The target was a RidA family protein: MSQGVRSGPWLFTSGQGPLDPATGEMPADFGAQARQALTNVEAVVAAAGGDRRSITRCTCYLADRTHFAEFNRVYREFFTDCSPLPARTTVVVRPVREGVLVEVDAVAALG

The starting minibinder was: DNLTPEQLIARVRRLIRLIARYVPARAWMTAYGLVATVQDGGREHVYLAYLPKGENVEPMKRNLRSIIRDLERFLRRARAR

Predicted structure:
Amino acid sequence: MSQGVRSGPWLFTSGQGPLDPATGEMPADFGAQARQALTNVEAVVAAAGGDRRSITRCTCYLADRTHFAEFNRVYREFFTDCSPLPARTTVVVRPVREGVLVEVDAVAALG
Amino acid sequence: DNLTPEQLIARVRRLIRLIARYVPARAWMTAYGLVATVQDGGREHVYLAYLPKGENVEPMKRNLRSIIRDLERFLRRARAR
């Protein structure tokens, strides 16, 4: 399954979980998981020729609403040099895999 | 199934070359890992197989095998046309 699909100028990423794909390890800490999920989105965008600034929308899936404040902090830090920030939807979900606290998918403008 | 990452990468590159006879398709190495793209029905599929950071190559091999399965499917469909 591809990690991204481009249609015209728009790249749509698959959902990116918090697993470090280079090591196969998943951080236990929520902040580290959030950073990893966003980094995995960035890697797919970069593979398609974009960068962090190309990201126009994120959909964010949190396992627990108590992490929302920390997610906001990590998200703003990740996009510090981007203006405007990507459009965002954030919802609470029950992830399929044990230990997963966050997942993110994104739309990037590559054209 | 004891192929090395290098052997799996070579298989991806070969499949991309064969697919490229029918549709735009490319594979190249980046700082993140191997990238492959295939055009299908006005859309471009993007695959990424990450370079390992340490000694554990199994995540990269799993990604490469998954990519290979998709590319084999693309090639079968392209040839049936």

Every structure and outcome here was predicted, and none was measured.

## Design 1

The first replacement, L to V at position 48 in the binder's third strand, lowered predicted affinity relative to the start, the initial reference. Valine kept the backbone hydrogen bond to target Q3 but lost leucine's contact with the target's helical A43 and A47, probably because it was too short.

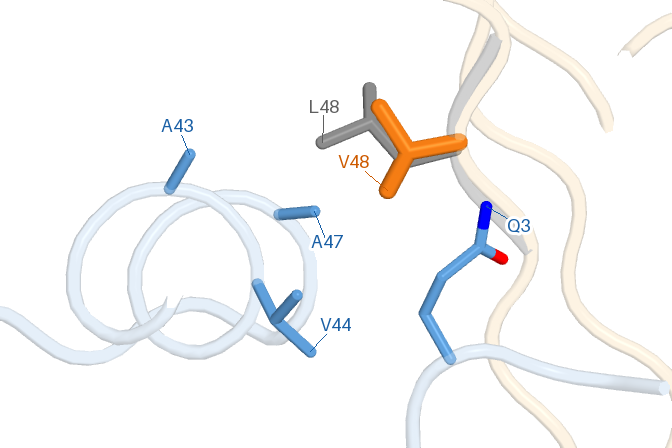
L to V at position 48 near target Q3, A43 and A47, with the old side chain gray, the new one orange and target residues blue. Each close-up shows one of several predicted models, with close polar atoms joined by dashes; only those that persist from model to model count as bonds in the text.

## Design 2

Y to N at loop position 32, with L to H at position 48, also ranked lower. Asparagine gave up tyrosine's contacts with target A43 and A46, while histidine reached target A47 but not A43. Either polar replacement may have covered these alanines poorly.

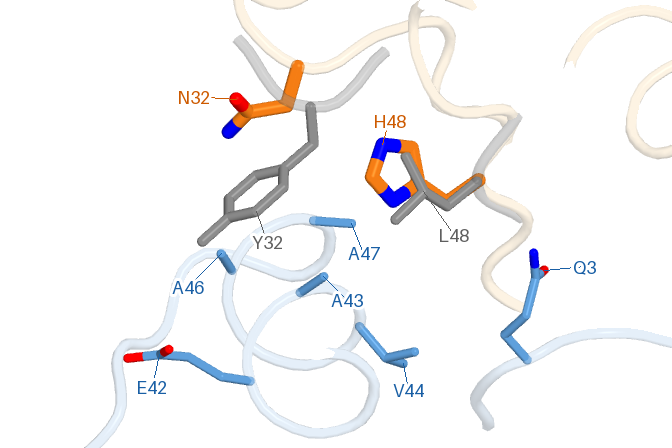
Y to N at position 32 and L to H at position 48, beside target A43, A46 and A47.

## Design 3

W to F at position 28, L to A at position 51 and S to R at position 66 left predicted affinity about level. The first two sites only grazed the target, before and after. In the binder's second helix, arginine lost serine's hydrogen bond to the target's M1 backbone, suggesting that bond was dispensable.

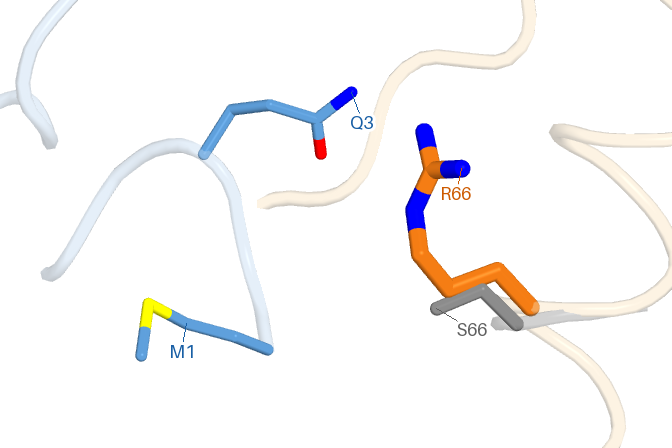
S to R at position 66, with target M1 and Q3.

## Design 4

Combining Y to F at position 50, K to D at position 53 and P to E at position 59 brought a large predicted loss. Phenylalanine retained tyrosine's contacts, and glutamate reached target L19. Loop position 53 lost its salt bridge to target D20 and its contact with target T23. Placing an acid near that aspartate was a plausible cause, though never tested alone.

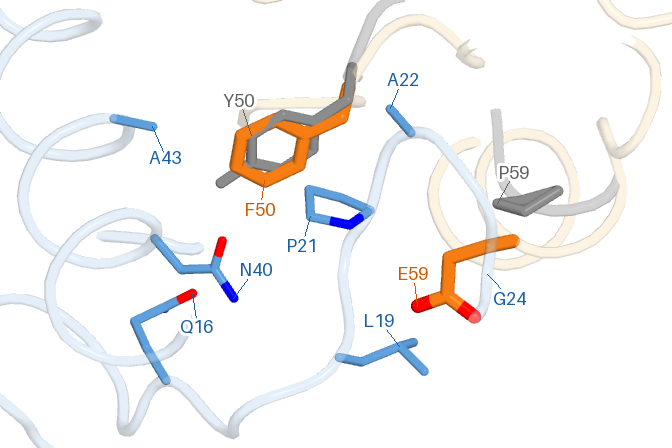
Y to F at position 50 and P to E at position 59, near target L19, P21 and A43.

## Design 5

With Y to H at position 47, L to Y at position 48 and L to W at position 51, the design was far less likely to bind, by the model. No reliable complex emerged. In the reference, binder Y47 lay against target M1 and S2, and binder L48 against the target's helix, where tyrosine may have been too bulky.

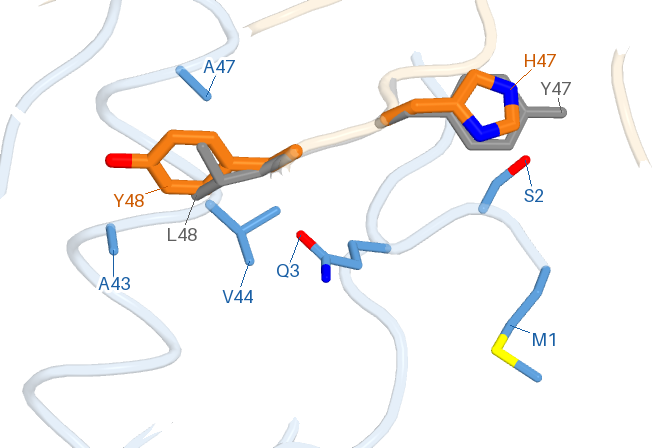
Y to H at position 47 and L to Y at position 48, with target M1, S2, A43 and A47.

## Design 6

R to T at position 43, in the third strand, made little predicted difference. Both side chains rested against target V5, so this contact apparently needed neither arginine's length nor its charge.

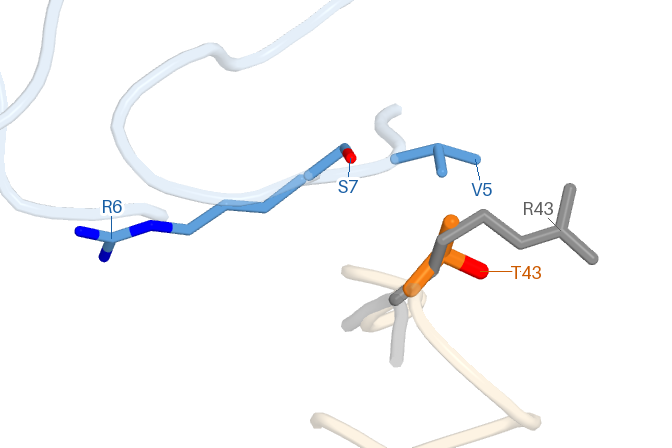
R to T at position 43, beside target V5, R6 and S7.

## Design 7

The predicted effect of P to R at position 59, in the second helix, was negative. Arginine pressed against target P21 and G24, which proline had only brushed, but binder H45 lost its hydrogen bond to target S2. The larger residue may have shifted the binder's seating.

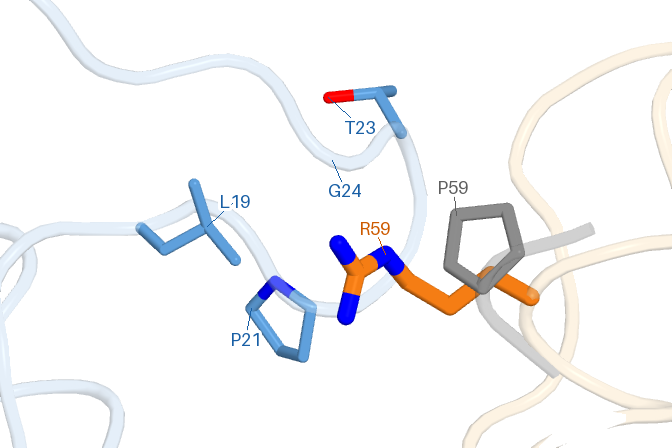
P to R at position 59, near target P21, T23 and G24.

## Design 8

H to Y at position 45 and D to S at position 70 ranked alongside the reference. On the third strand, tyrosine traded a hydrogen bond to target S2 for contact with target V5, perhaps an even exchange. On the second helix, serine preserved aspartate's bond to the target's M1 backbone.

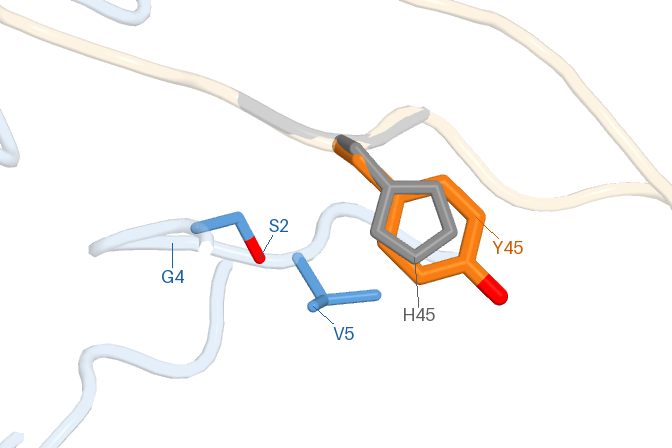
H to Y at position 45, with target S2, G4 and V5.

## Design 9

V to I at position 35, E to A at position 44 and L to E at position 48 gave much lower predicted affinity. The binder could not be placed with confidence. Its strand residues V35 and L48 had both touched target A47, and burying a charge there was probably costly, although the other replacements could have contributed.

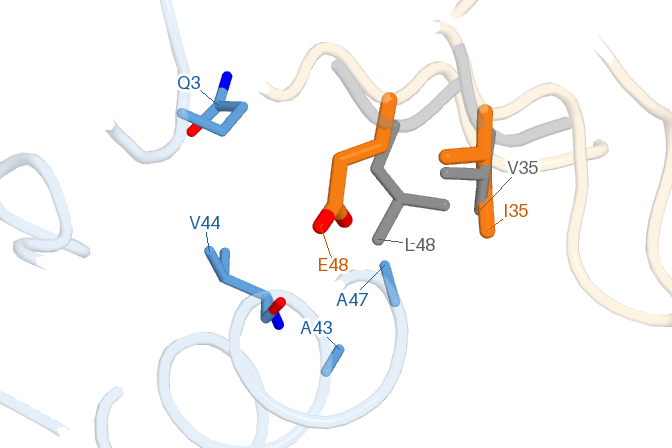
V to I at position 35 and L to E at position 48, near target A43 and A47.

## Design 10

Y to R at position 32 produced a predicted gain and became the reference. Arginine stayed against target A43 but no longer touched A46, so the contacts did not explain the gain. Attraction to the nearby target E42 was possible, though no salt bridge appeared.

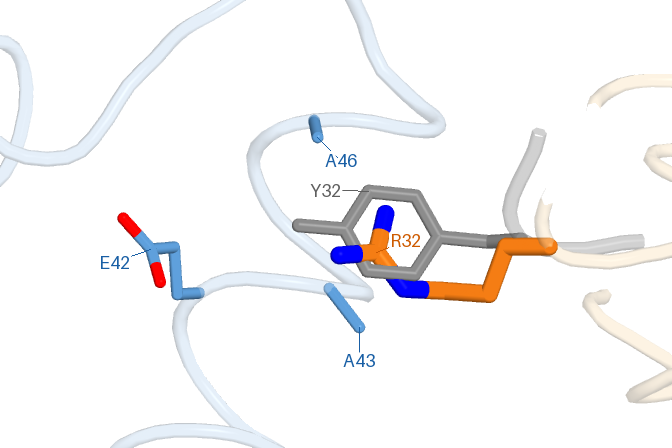
Y to R at position 32, beside target E42, A43 and A46.

## Design 11

R to I at position 32 with R to Y at position 43 ranked about level with the new reference and was not kept. Isoleucine maintained contact with target A43, and tyrosine touched target S7 as well as V5, with no net predicted benefit.

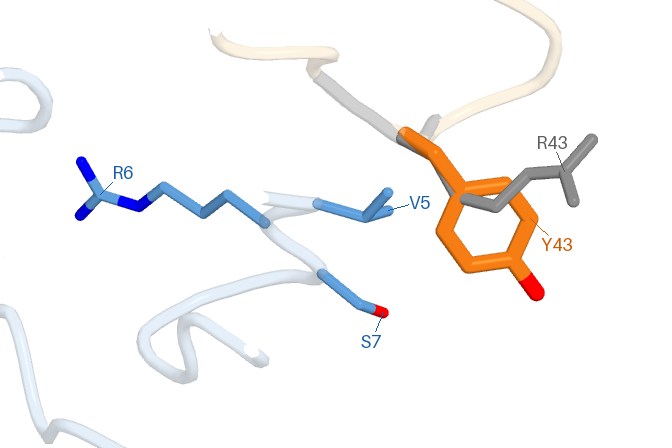
R to Y at position 43, with target V5, R6 and S7.

## Design 12

R to P at position 73 left predicted affinity essentially unchanged. Neither residue engaged the target steadily from this site in the second helix. Proline generally strains helices, but no such cost showed in the ranking.

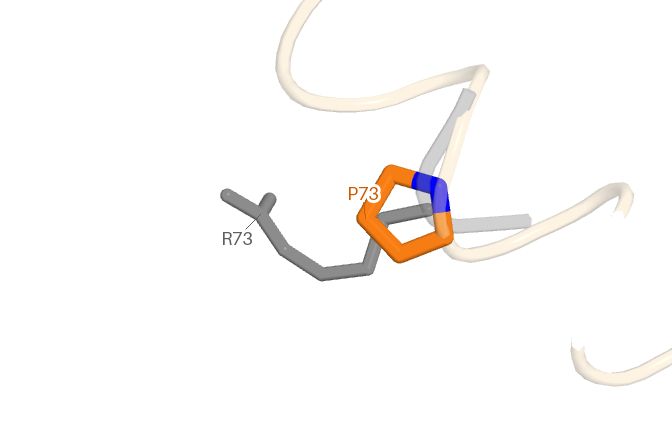
R to P at position 73, with no target residue close enough to draw.

## Design 13

After P to W at loop position 52, the design ranked lower. Proline had only skimmed target A22, whereas tryptophan spread across the target's loop from P21 to G24. Losing proline's rigidity may have outweighed the added contact.

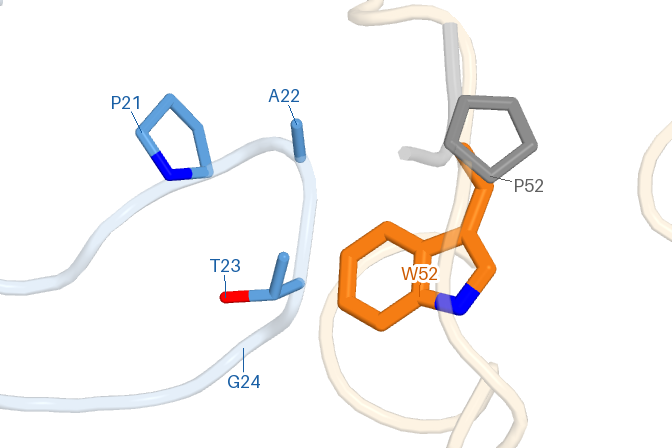
P to W at position 52, beside target P21, A22, T23 and G24.

## Design 14

G to L at position 42, K to A at position 53 and D to I at position 70 had a strongly negative predicted effect, and no dependable binding arrangement was found. Binder G42 and D70 had made only glancing contact, while binder K53 had lain along target A22 and T23. Lysine's removal was again a suspect, but so was the loss of a flexible loop glycine.

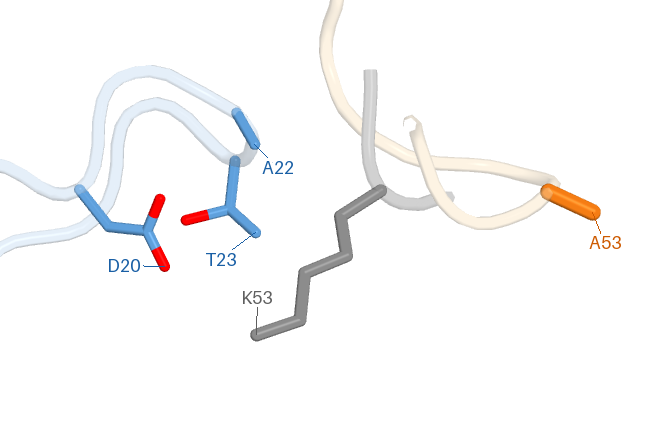
K to A at position 53, laid onto the reference's pose near target D20, A22 and T23.

## Design 15

R to K at position 32, R to F at position 43 and V to L at position 46 were together predicted to be neutral. Lysine still met target A43, and phenylalanine covered target V5 and S7. Leucine's side chain moved from target G4 toward A48, but the backbone hydrogen bonds to target Q3 and G4 survived, which may have mattered more.

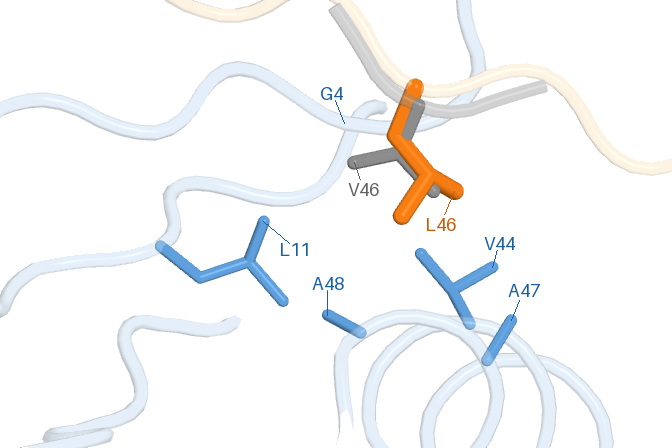
V to L at position 46, among target G4, A47 and A48.

## Design 16

L to E at position 51 and D to E at position 70 made binding less likely, by the model. Binder E70 gained a hydrogen bond to the target's M1 backbone, and loop position 51 still hardly reached target A22. These contacts did not account for the loss.

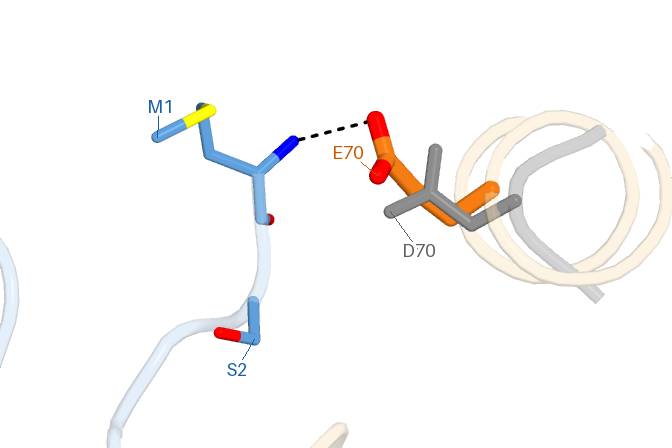
D to E at position 70, with target M1 and S2.

## Design 17

R to H at position 43 with Y to V at position 50 raised predicted affinity, and both were carried forward. Histidine kept contact with target V5 and added a hydrogen bond to target S7. Further along the strand, valine stayed on target P21 and exchanged A43 for A22, while binder N56 bonded to the target's T23 backbone. Either the new polar contact or a closer fit to the loop could have helped.

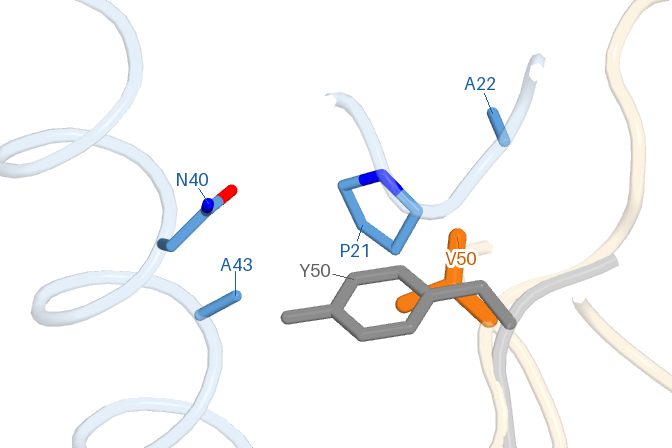
Y to V at position 50, near target P21, A22 and A43.

## Design 18

L to D at position 3, V to Y at position 50 and D to S at position 70 resulted in a predicted loss. Position 3 made no lasting contact, and serine kept the bond to target M1. Tyrosine swung back from target A22 to A43, and binder N56 lost its bond to target T23. This supported a preference for valine without isolating it.

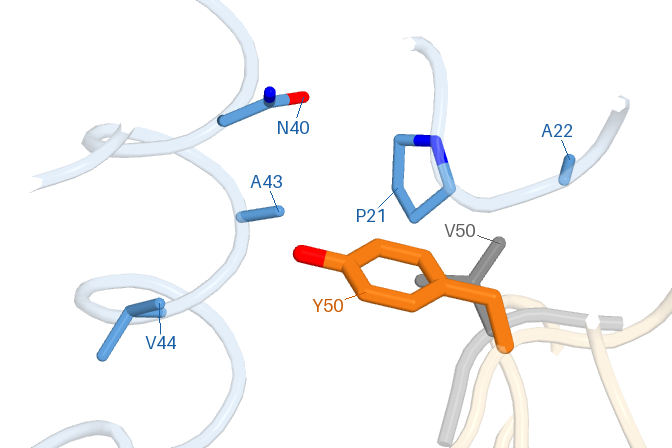
V to Y at position 50, beside target P21, A22 and A43.

## Design 19

N to Q at position 63, E to R at position 72 and F to R at position 74, all in the second helix, ranked higher and became the reference. Glutamine, one carbon longer than asparagine, formed a new hydrogen bond to the target's P21 backbone, and binder P59 settled against target T23. Neither arginine touched the target consistently, so glutamine was the likeliest contributor, though charge effects remained possible.

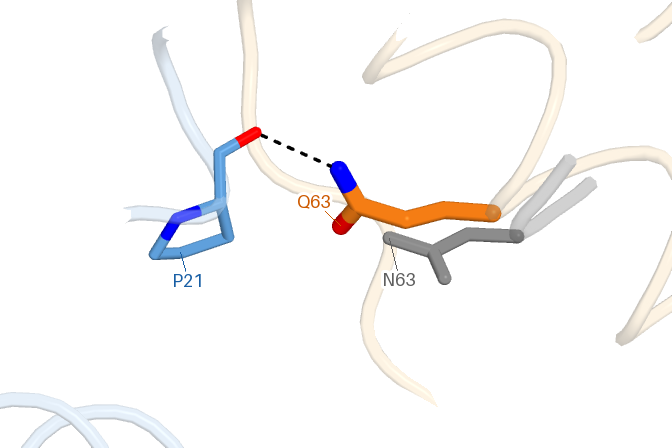
N to Q at position 63, with target P21.

## What the predictions favored

Design 19 was the best overall, ranking far higher than the start with the replacements from designs 10, 17 and 19: DNLTPEQLIARVRRLIRLIARYVPARAWMTARGLVATVQDGGHEHVYLAVLPKGENVEPMKRQLRSIIRDLRRRLRRARAR

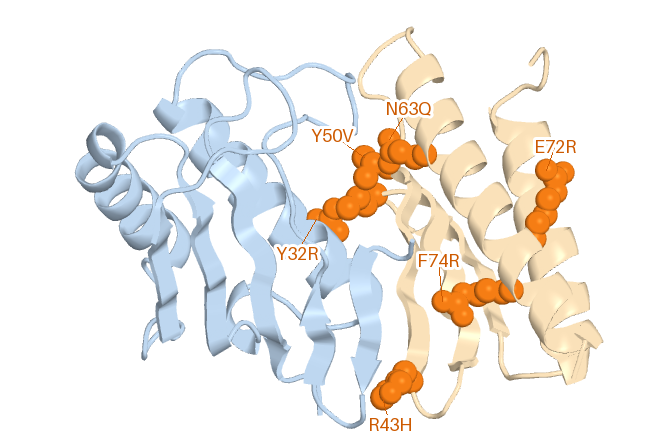
The final complex, with the target pale blue, the binder pale orange and side chains that differ from the start as orange spheres.

The predictions favored a binder strand whose backbone, at positions 44, 46 and 48, bonded to target Q3, G4 and R6. Beside it, nonpolar binder residues V35, V46 and L48 covered the alanines of the target's helix, and binder Y47 lay on target M1 and S2. Arginine beat tyrosine at position 32, while position 43 tolerated varied side chains, with histidine offering a hydrogen bond. At the target's loop, the favored binder combination was compact V50, long, positive K53 and hydrogen-bonding Q63.

The predictions argued against shortening L48 or swapping the binder's prolines at 52 and 59 for large residues merely to add contact. Designs with a polar, charged or bulky residue at 48, or without lysine at 53, also ranked lower, though these always carried other replacements too.